# Designing a minibinder along the edge of an Lrp/AsnC regulator

The target was an Lrp/AsnC family transcriptional regulator, or possibly one domain of it, from a Candidatus Bathyarchaeota archaeon.

Target sequence: MAGEIAAIINIFVETEWMEKVTEAVASLPEIVDVYEVTGEFDLVAVARANDISEFRRLIKDKVMKIKGIKSTVTSIILYTHKKDGKLIIE

Its site combined an exposed strand (K70 to I76), a neighboring helical stretch (I52 to M64), and a loop carrying L78 and Y79. The 89-residue minibinder paired its first strand with that target strand.

Starting binder: SPRRARLVSLKMEMIKEGDGLREFFFFRLRNRRGETVDSEVEAAEDDSDDEARRKFVRAARRAARRLGYSPRDIRELVRMMRRLFGESQ

Structure prediction before any mutation:
């Protein structure tokens, strides 16, 4: 959609809640990808919205309401240089 | 490009603390010489989208001035930030 932006949501989860949190996050229509990862965070989700205000509401009112989530760090994608194996020239 | 004055990263952190929620914006600016500054802004739990945006934009202007942005580069930065928050230009 024109003007739509994307973000990467890093999610820190209480260990016993991983399965339930993964299911809840994956059920959200704004979420296009969900990965279990190694490292500092436990899940990484890719989301789409029209602007930061929509991301703020998604994170605050939906994601952070999921029991078992301790914190999130959402990185706003400012530029996409390559997507699905294809360079973006702009 | 690495030679442009621009916003390099923007992150939003949310942390559960007790019965409440803390919200932070972190951003990094880069000037035309490649120098960077990191800034942090805490939004109040009951801040509206406009209040959070105004806090963010104010901090961004301050950081840009510290990095020696020209007035034109500051206007471009602010315009882009307002667009990211969904404001019409």
């Amino acid at each position: 959609m024109a003007g739509e932006i994307a973000a990467i949501i890093n999610i820190f989860v209480e260990t016993e809640w991983m399965e339930k949190v993964t299911e809840a996050v994956a059920s959200l229509p704004e979420i296009v990808d969900v990965y279990e990862v190694t490292g500092e965070f436990d899940l990484v989700a890719v989301a789409r919205a029209n602007d930061i205000s929509e991301f703020r509401r998604l994170i605050k009112d939906k994601v952070m309401k999921i029991k078992g989530i301790k914190s999130t760090v959402t990185s706003i994608i400012l530029y996409t240089h390559k997507k699905d194996g294809k360079l973006i020239i702009e | 490009s690495p030679r442009r004055a621009r916003l390099v990263s923007l992150k939003m952190e949310m942390i559960k603390e007790g019965d409440g929620l803390r919200e932070f914006f972190f951003f990094r600016l880069r000037n035309r010489r490649g120098e960077t500054v990191d800034s942090e802004v805490e939004a109040a739990e009951d801040d509206s989208d406009d209040e959070a945006r105004r806090k963010f934009v104010r901090a961004a202007r301050r950081a840009a001035r510290r990095l020696g942005y020209s007035p034109r580069d500051i206007r471009e930065l602010v315009r882009m930030m307002r667009r990211l928050f969904g404001e019409s230009q």

All structures and outcomes here came from computation, and none from experiment. Each mutant was built on the parent sequence, meaning the best design up to that point.

## The paired strand and its flanks

The mutant with L10→W and E45→D was predicted to bind worse than the parent sequence. W10 still lay against target I52 and I76, and D45 kept the backbone hydrogen bond to target K60. Nearby, binder M12 shifted from target F55 to I59, perhaps crowded by the larger ring.

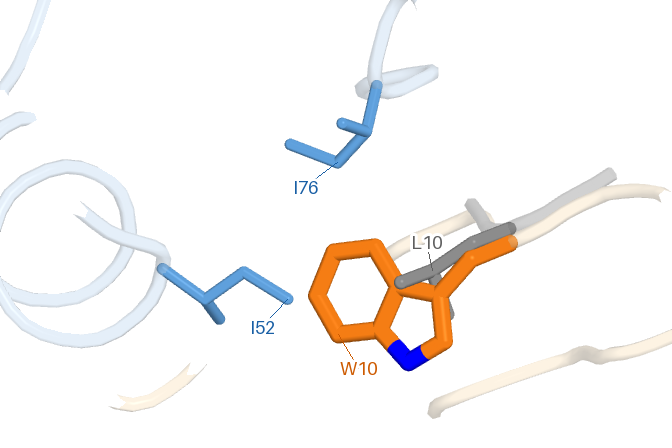
L10→W beside target I52 and I76, with the old side chain gray, the new one orange and target residues blue. The close-ups each come from a single predicted structure, whose polar contacts are dashed; the text goes by what most predictions agree on, which may be fewer bonds.

The binder bearing F25→L and A44→F performed about like the parent sequence in the model. F25 had only grazed target I52 and R56, and leucine made no lasting contact. Position 44 stayed at the fringe of target R56, so little was at stake.

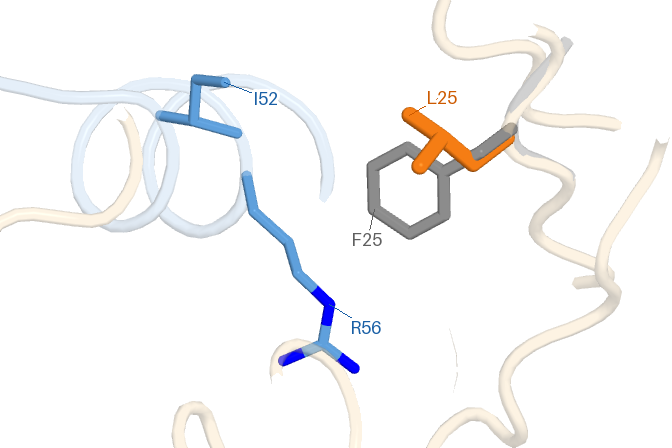
F25→L near target I52 and R56.

Next came K11→Y with G86→F, a predicted step backward. Tyrosine kept lysine's contact with target S75 and added V73, while F86 merely brushed target D51 and S53. These contacts did not explain the decline.

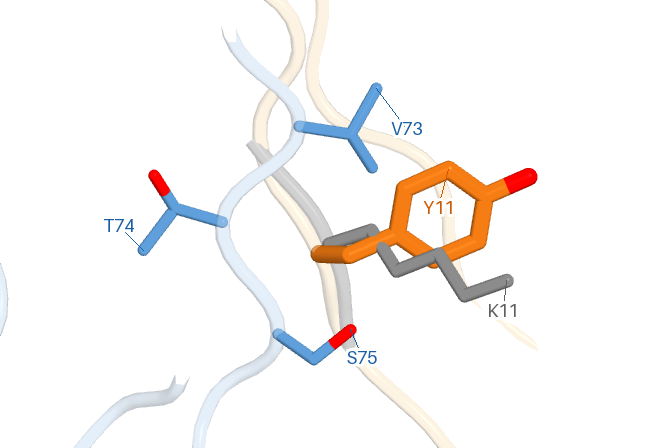
K11→Y beside target V73, T74 and S75.

Modelled with the target, the K11→Q and A52→V mutant seemed a stronger binder, and it became the parent sequence. Glutamine added a hydrogen bond to target S75, and valine offered more nonpolar surface where alanine had met target R56. Binder R6 and L7 also picked up target Y79. Either change could have helped.

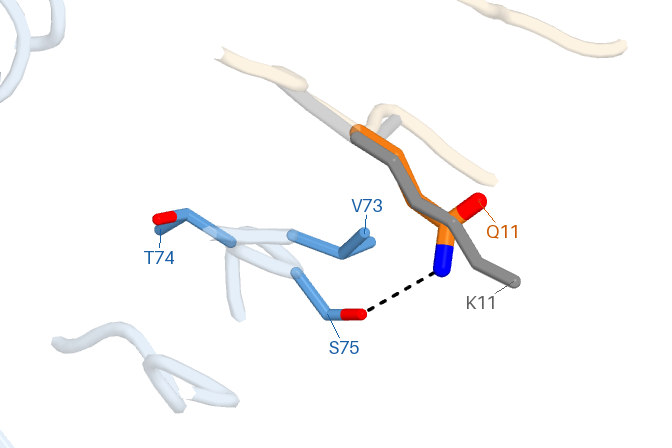
K11→Q beside target V73, T74 and S75.

With M12→T and K16→L, the binder was expected to be worse. Both positions kept their strand pairing, but short threonine lost methionine's packing against target F55, R56 and T74. Leucine still touched target M64 but could not replace lysine's hydrogen bonds to the backbone of target M64, I66 and I69.

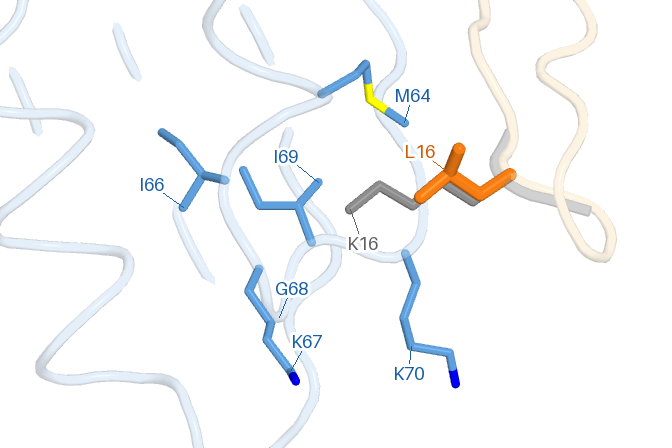
K16→L beside target M64 and I66 through K70.

The design carrying V8→A and P71→G roughly matched the parent sequence in prediction. Position 8 only skimmed target L78 with either side chain, and binder position 71 remained outside the interface.

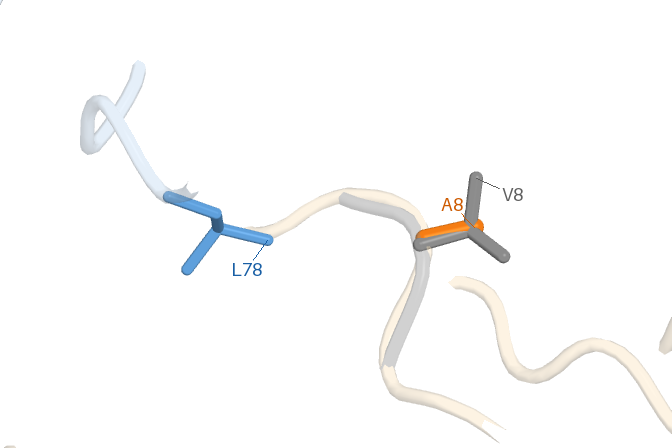
V8→A near target L78.

Combining L7→M, L10→S and I15→K brought a predicted regression. M7 loosened its hold on target L78 and lost the backbone hydrogen bond to Y79. Small, polar S10 retained target I76 but lost I52, while K15 still met target S71. Thinner hydrophobic packing was a plausible cause.

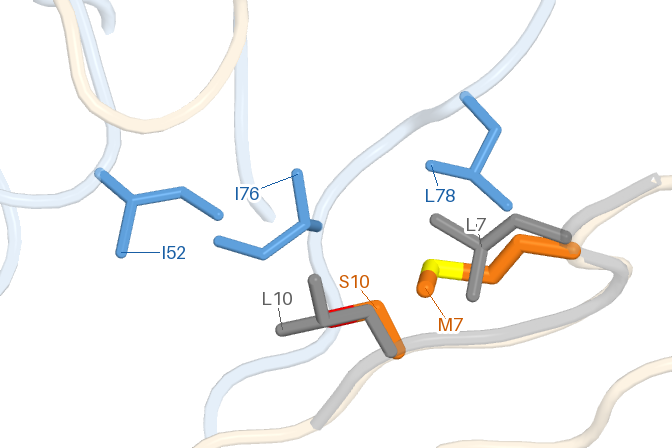
L10→S and L7→M beside target I52, I76 and L78.

## The target helix and the strand beside it

In the model, the K16→L and E23→I mutant looked no different as a binder. Lysine's side-chain hydrogen bonds vanished again, as did the salt bridge from E23 to target R56, although the backbone of binder A44 and E45 now bonded to that arginine. The tie suggested that M12→T had been the costlier change earlier, unless E23→I compensated here.

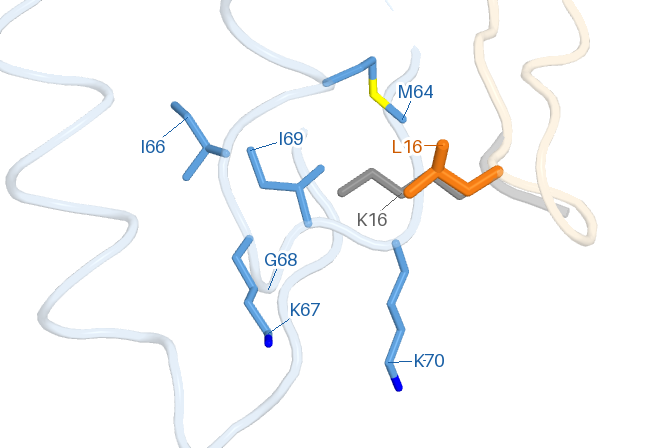
K16→L beside target M64 and I66 through K70.

The E13→K and D47→E variant was predicted to be about as good as the parent sequence. Position 13 rested on target V73 with either charge. Position 47 bonded to target R56 through its backbone, which a longer side chain could leave intact.

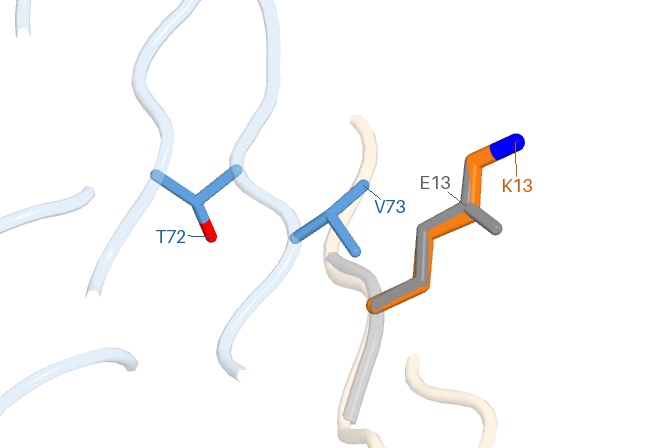
E13→K beside target T72 and V73.

A binder with M12→I, L21→I and M80→R also performed like the parent sequence computationally. I12 lost methionine's packing, and I21 kept target M64 but lost K60. Meanwhile, R80 formed hydrogen bonds to target Y79 and the L78 backbone, which methionine had hardly reached. Gains and losses may have cancelled.

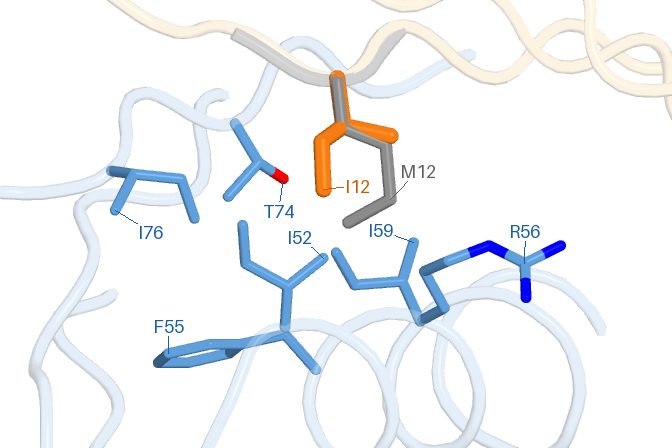
M12→I among target I52, F55, R56, I59, T74 and I76.

M12→R, E13→N and E23→W together produced a large predicted setback. The complex could not be modelled reliably, so there were no new contacts to inspect. Placing a positive charge between target F55 and R56, while removing the acid that paired with R56, may have been too disruptive.

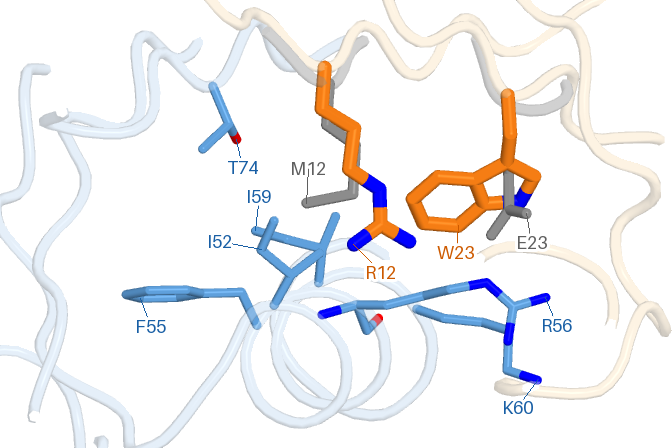
M12→R and E23→W with target I52, F55, R56, I59, K60 and T74.

The modelled R6→Y and V52→R mutant appeared far weaker. Y6 lost arginine's contact with target Y79, and binder L7 lost its hydrogen bond there. Binder R52 brought a like charge close to target R56, and the binder's loop lost hydrogen bonds to target R56 and K60. Repulsion probably contributed, though both regions suffered.

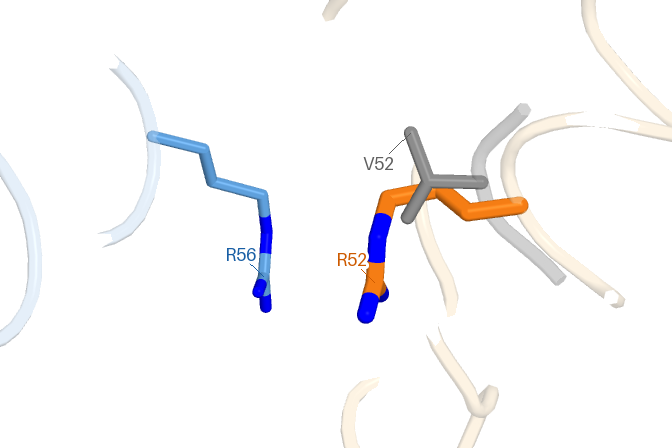
V52→R beside target R56.

## The strand pair and the loop at its end

The L10→E and R83→K variant was a worse binder by prediction. Glutamate kept target I76 but lost I52, putting a charge into hydrophobic surroundings. K83 gave up only a glancing contact with target D51, making position 10 the likelier culprit. Binder R6 and L7 also let go of target Y79.

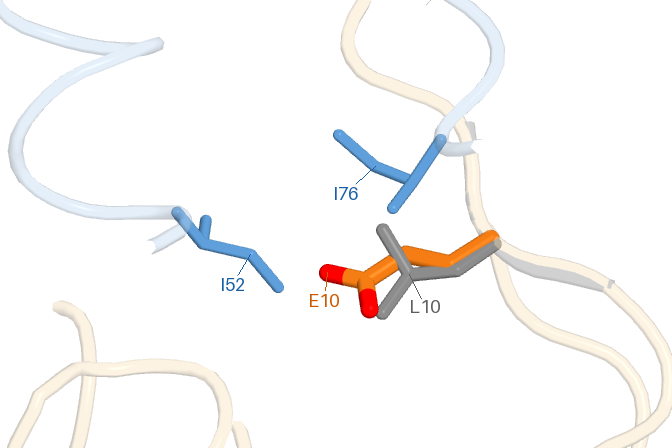
L10→E beside target I52 and I76.

The binder carrying R6→K and Q11→K was expected to perform much like the parent sequence. K6 still lay against target Y79, and K11 touched target S75 without glutamine's hydrogen bond. That bond therefore seemed dispensable, hinting that A52→V had mattered more in the earlier gain.

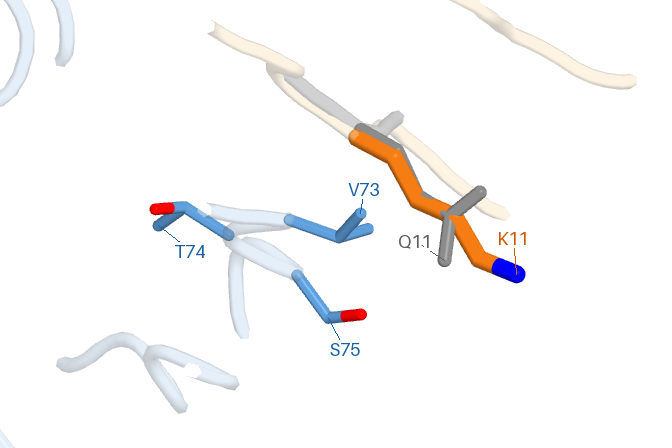
Q11→K beside target V73, T74 and S75.

The combination of E23→Q, F56→V and M80→R was a predicted improvement and became the parent sequence. Q23 traded the salt bridge with target R56 for a hydrogen bond, while binder position 56 stayed clear of the target. R80 packed against target L78 and Y79 and hydrogen-bonded to both, and binder R6 added its own bond to Y79. This network was an appealing explanation, but M80→R was never tested alone.

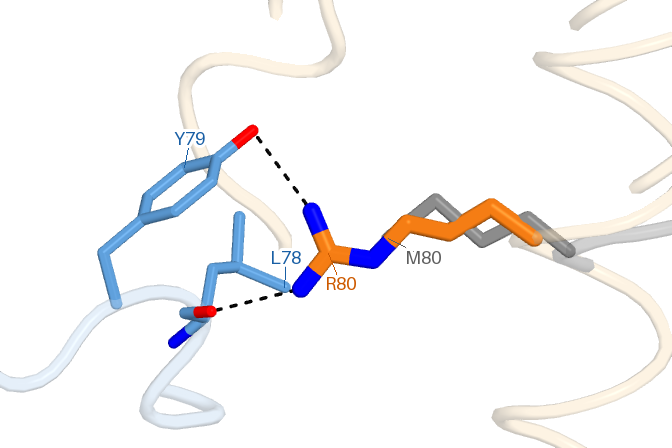
M80→R beside target L78 and Y79.

In complex with the target, the R6→Y, L7→R and M12→N mutant was modelled as a much weaker binder. Positions 6 and 7 disengaged from target L78 and Y79, and binder R80 lost its hydrogen bonds there. Polar N12 kept the strand pairing but none of methionine's packing. Two anchors seemed to fail at once.

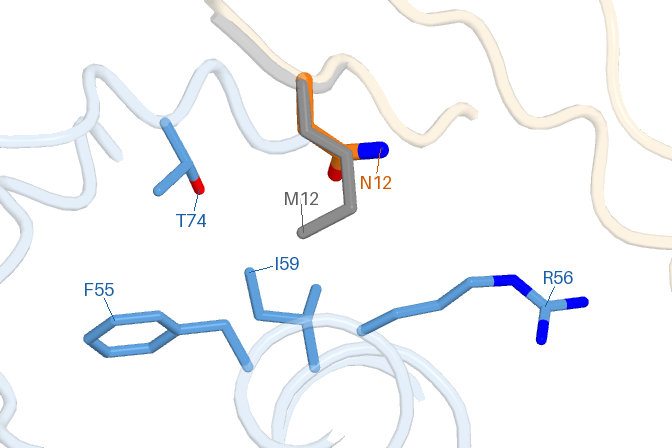
M12→N among target F55, R56, I59 and T74.

With Q11→Y and L84→Y, the binder was predicted to be worse than the parent sequence. Y11 reached target V73 but lost the hydrogen bond to S75, and Y84 added target I5 and I76 to leucine's contacts. However, binder R6 left target Y79 and R80 lost its bond to that residue. The extra bulk may have disturbed the fit.

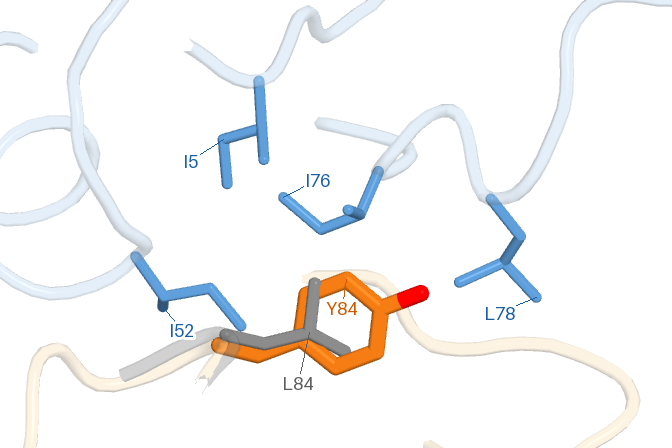
L84→Y among target I5, I52, I76 and L78.

## What the target wants

The best design carried K11→Q, E23→Q, A52→V, F56→V and M80→R. It had a confidently modelled interface and was predicted to bind better than the starting design.

Final binder: SPRRARLVSLQMEMIKEGDGLRQFFFFRLRNRRGETVDSEVEAAEDDSDDEVRRKVVRAARRAARRLGYSPRDIRELVRRMRRLFGESQ

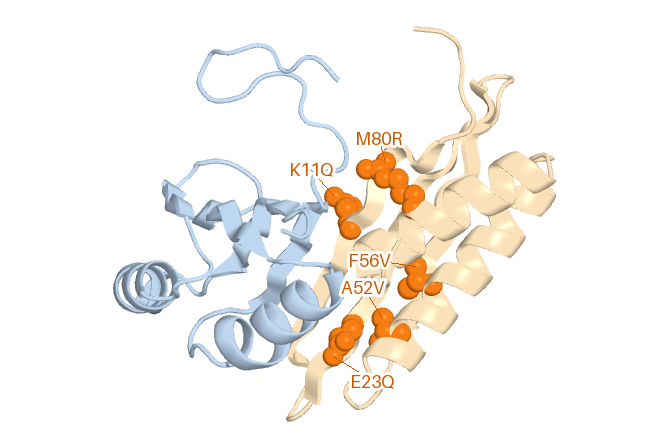
The final complex, with the target pale blue, the binder pale orange and side chains that differ from the start as orange spheres.

Because changes always came in groups, the lessons for single positions remain inferences. The predictions favored a binder strand paired through positions 10, 12, 14 and 16, with fitted hydrophobic side chains: L10 against target I52 and I76, and flexible M12 against target F55, R56, I59 and T74. Binder M14 and F85, never varied, added packing along the target helix.

Around target R56, the models favored backbone hydrogen bonds from the binder's loop, a small nonpolar residue at binder position 52, and an acid at 49, also untested. At target L78 and Y79, they favored binder L7, a long basic side chain at 6, and arginine at 80.

The changes to avoid, by these predictions, were bulky or polar residues at binder position 10, polar or charged ones at 12, arginine at 52, and tyrosine at 6 or 11. Touching more target residues did not by itself improve predicted binding.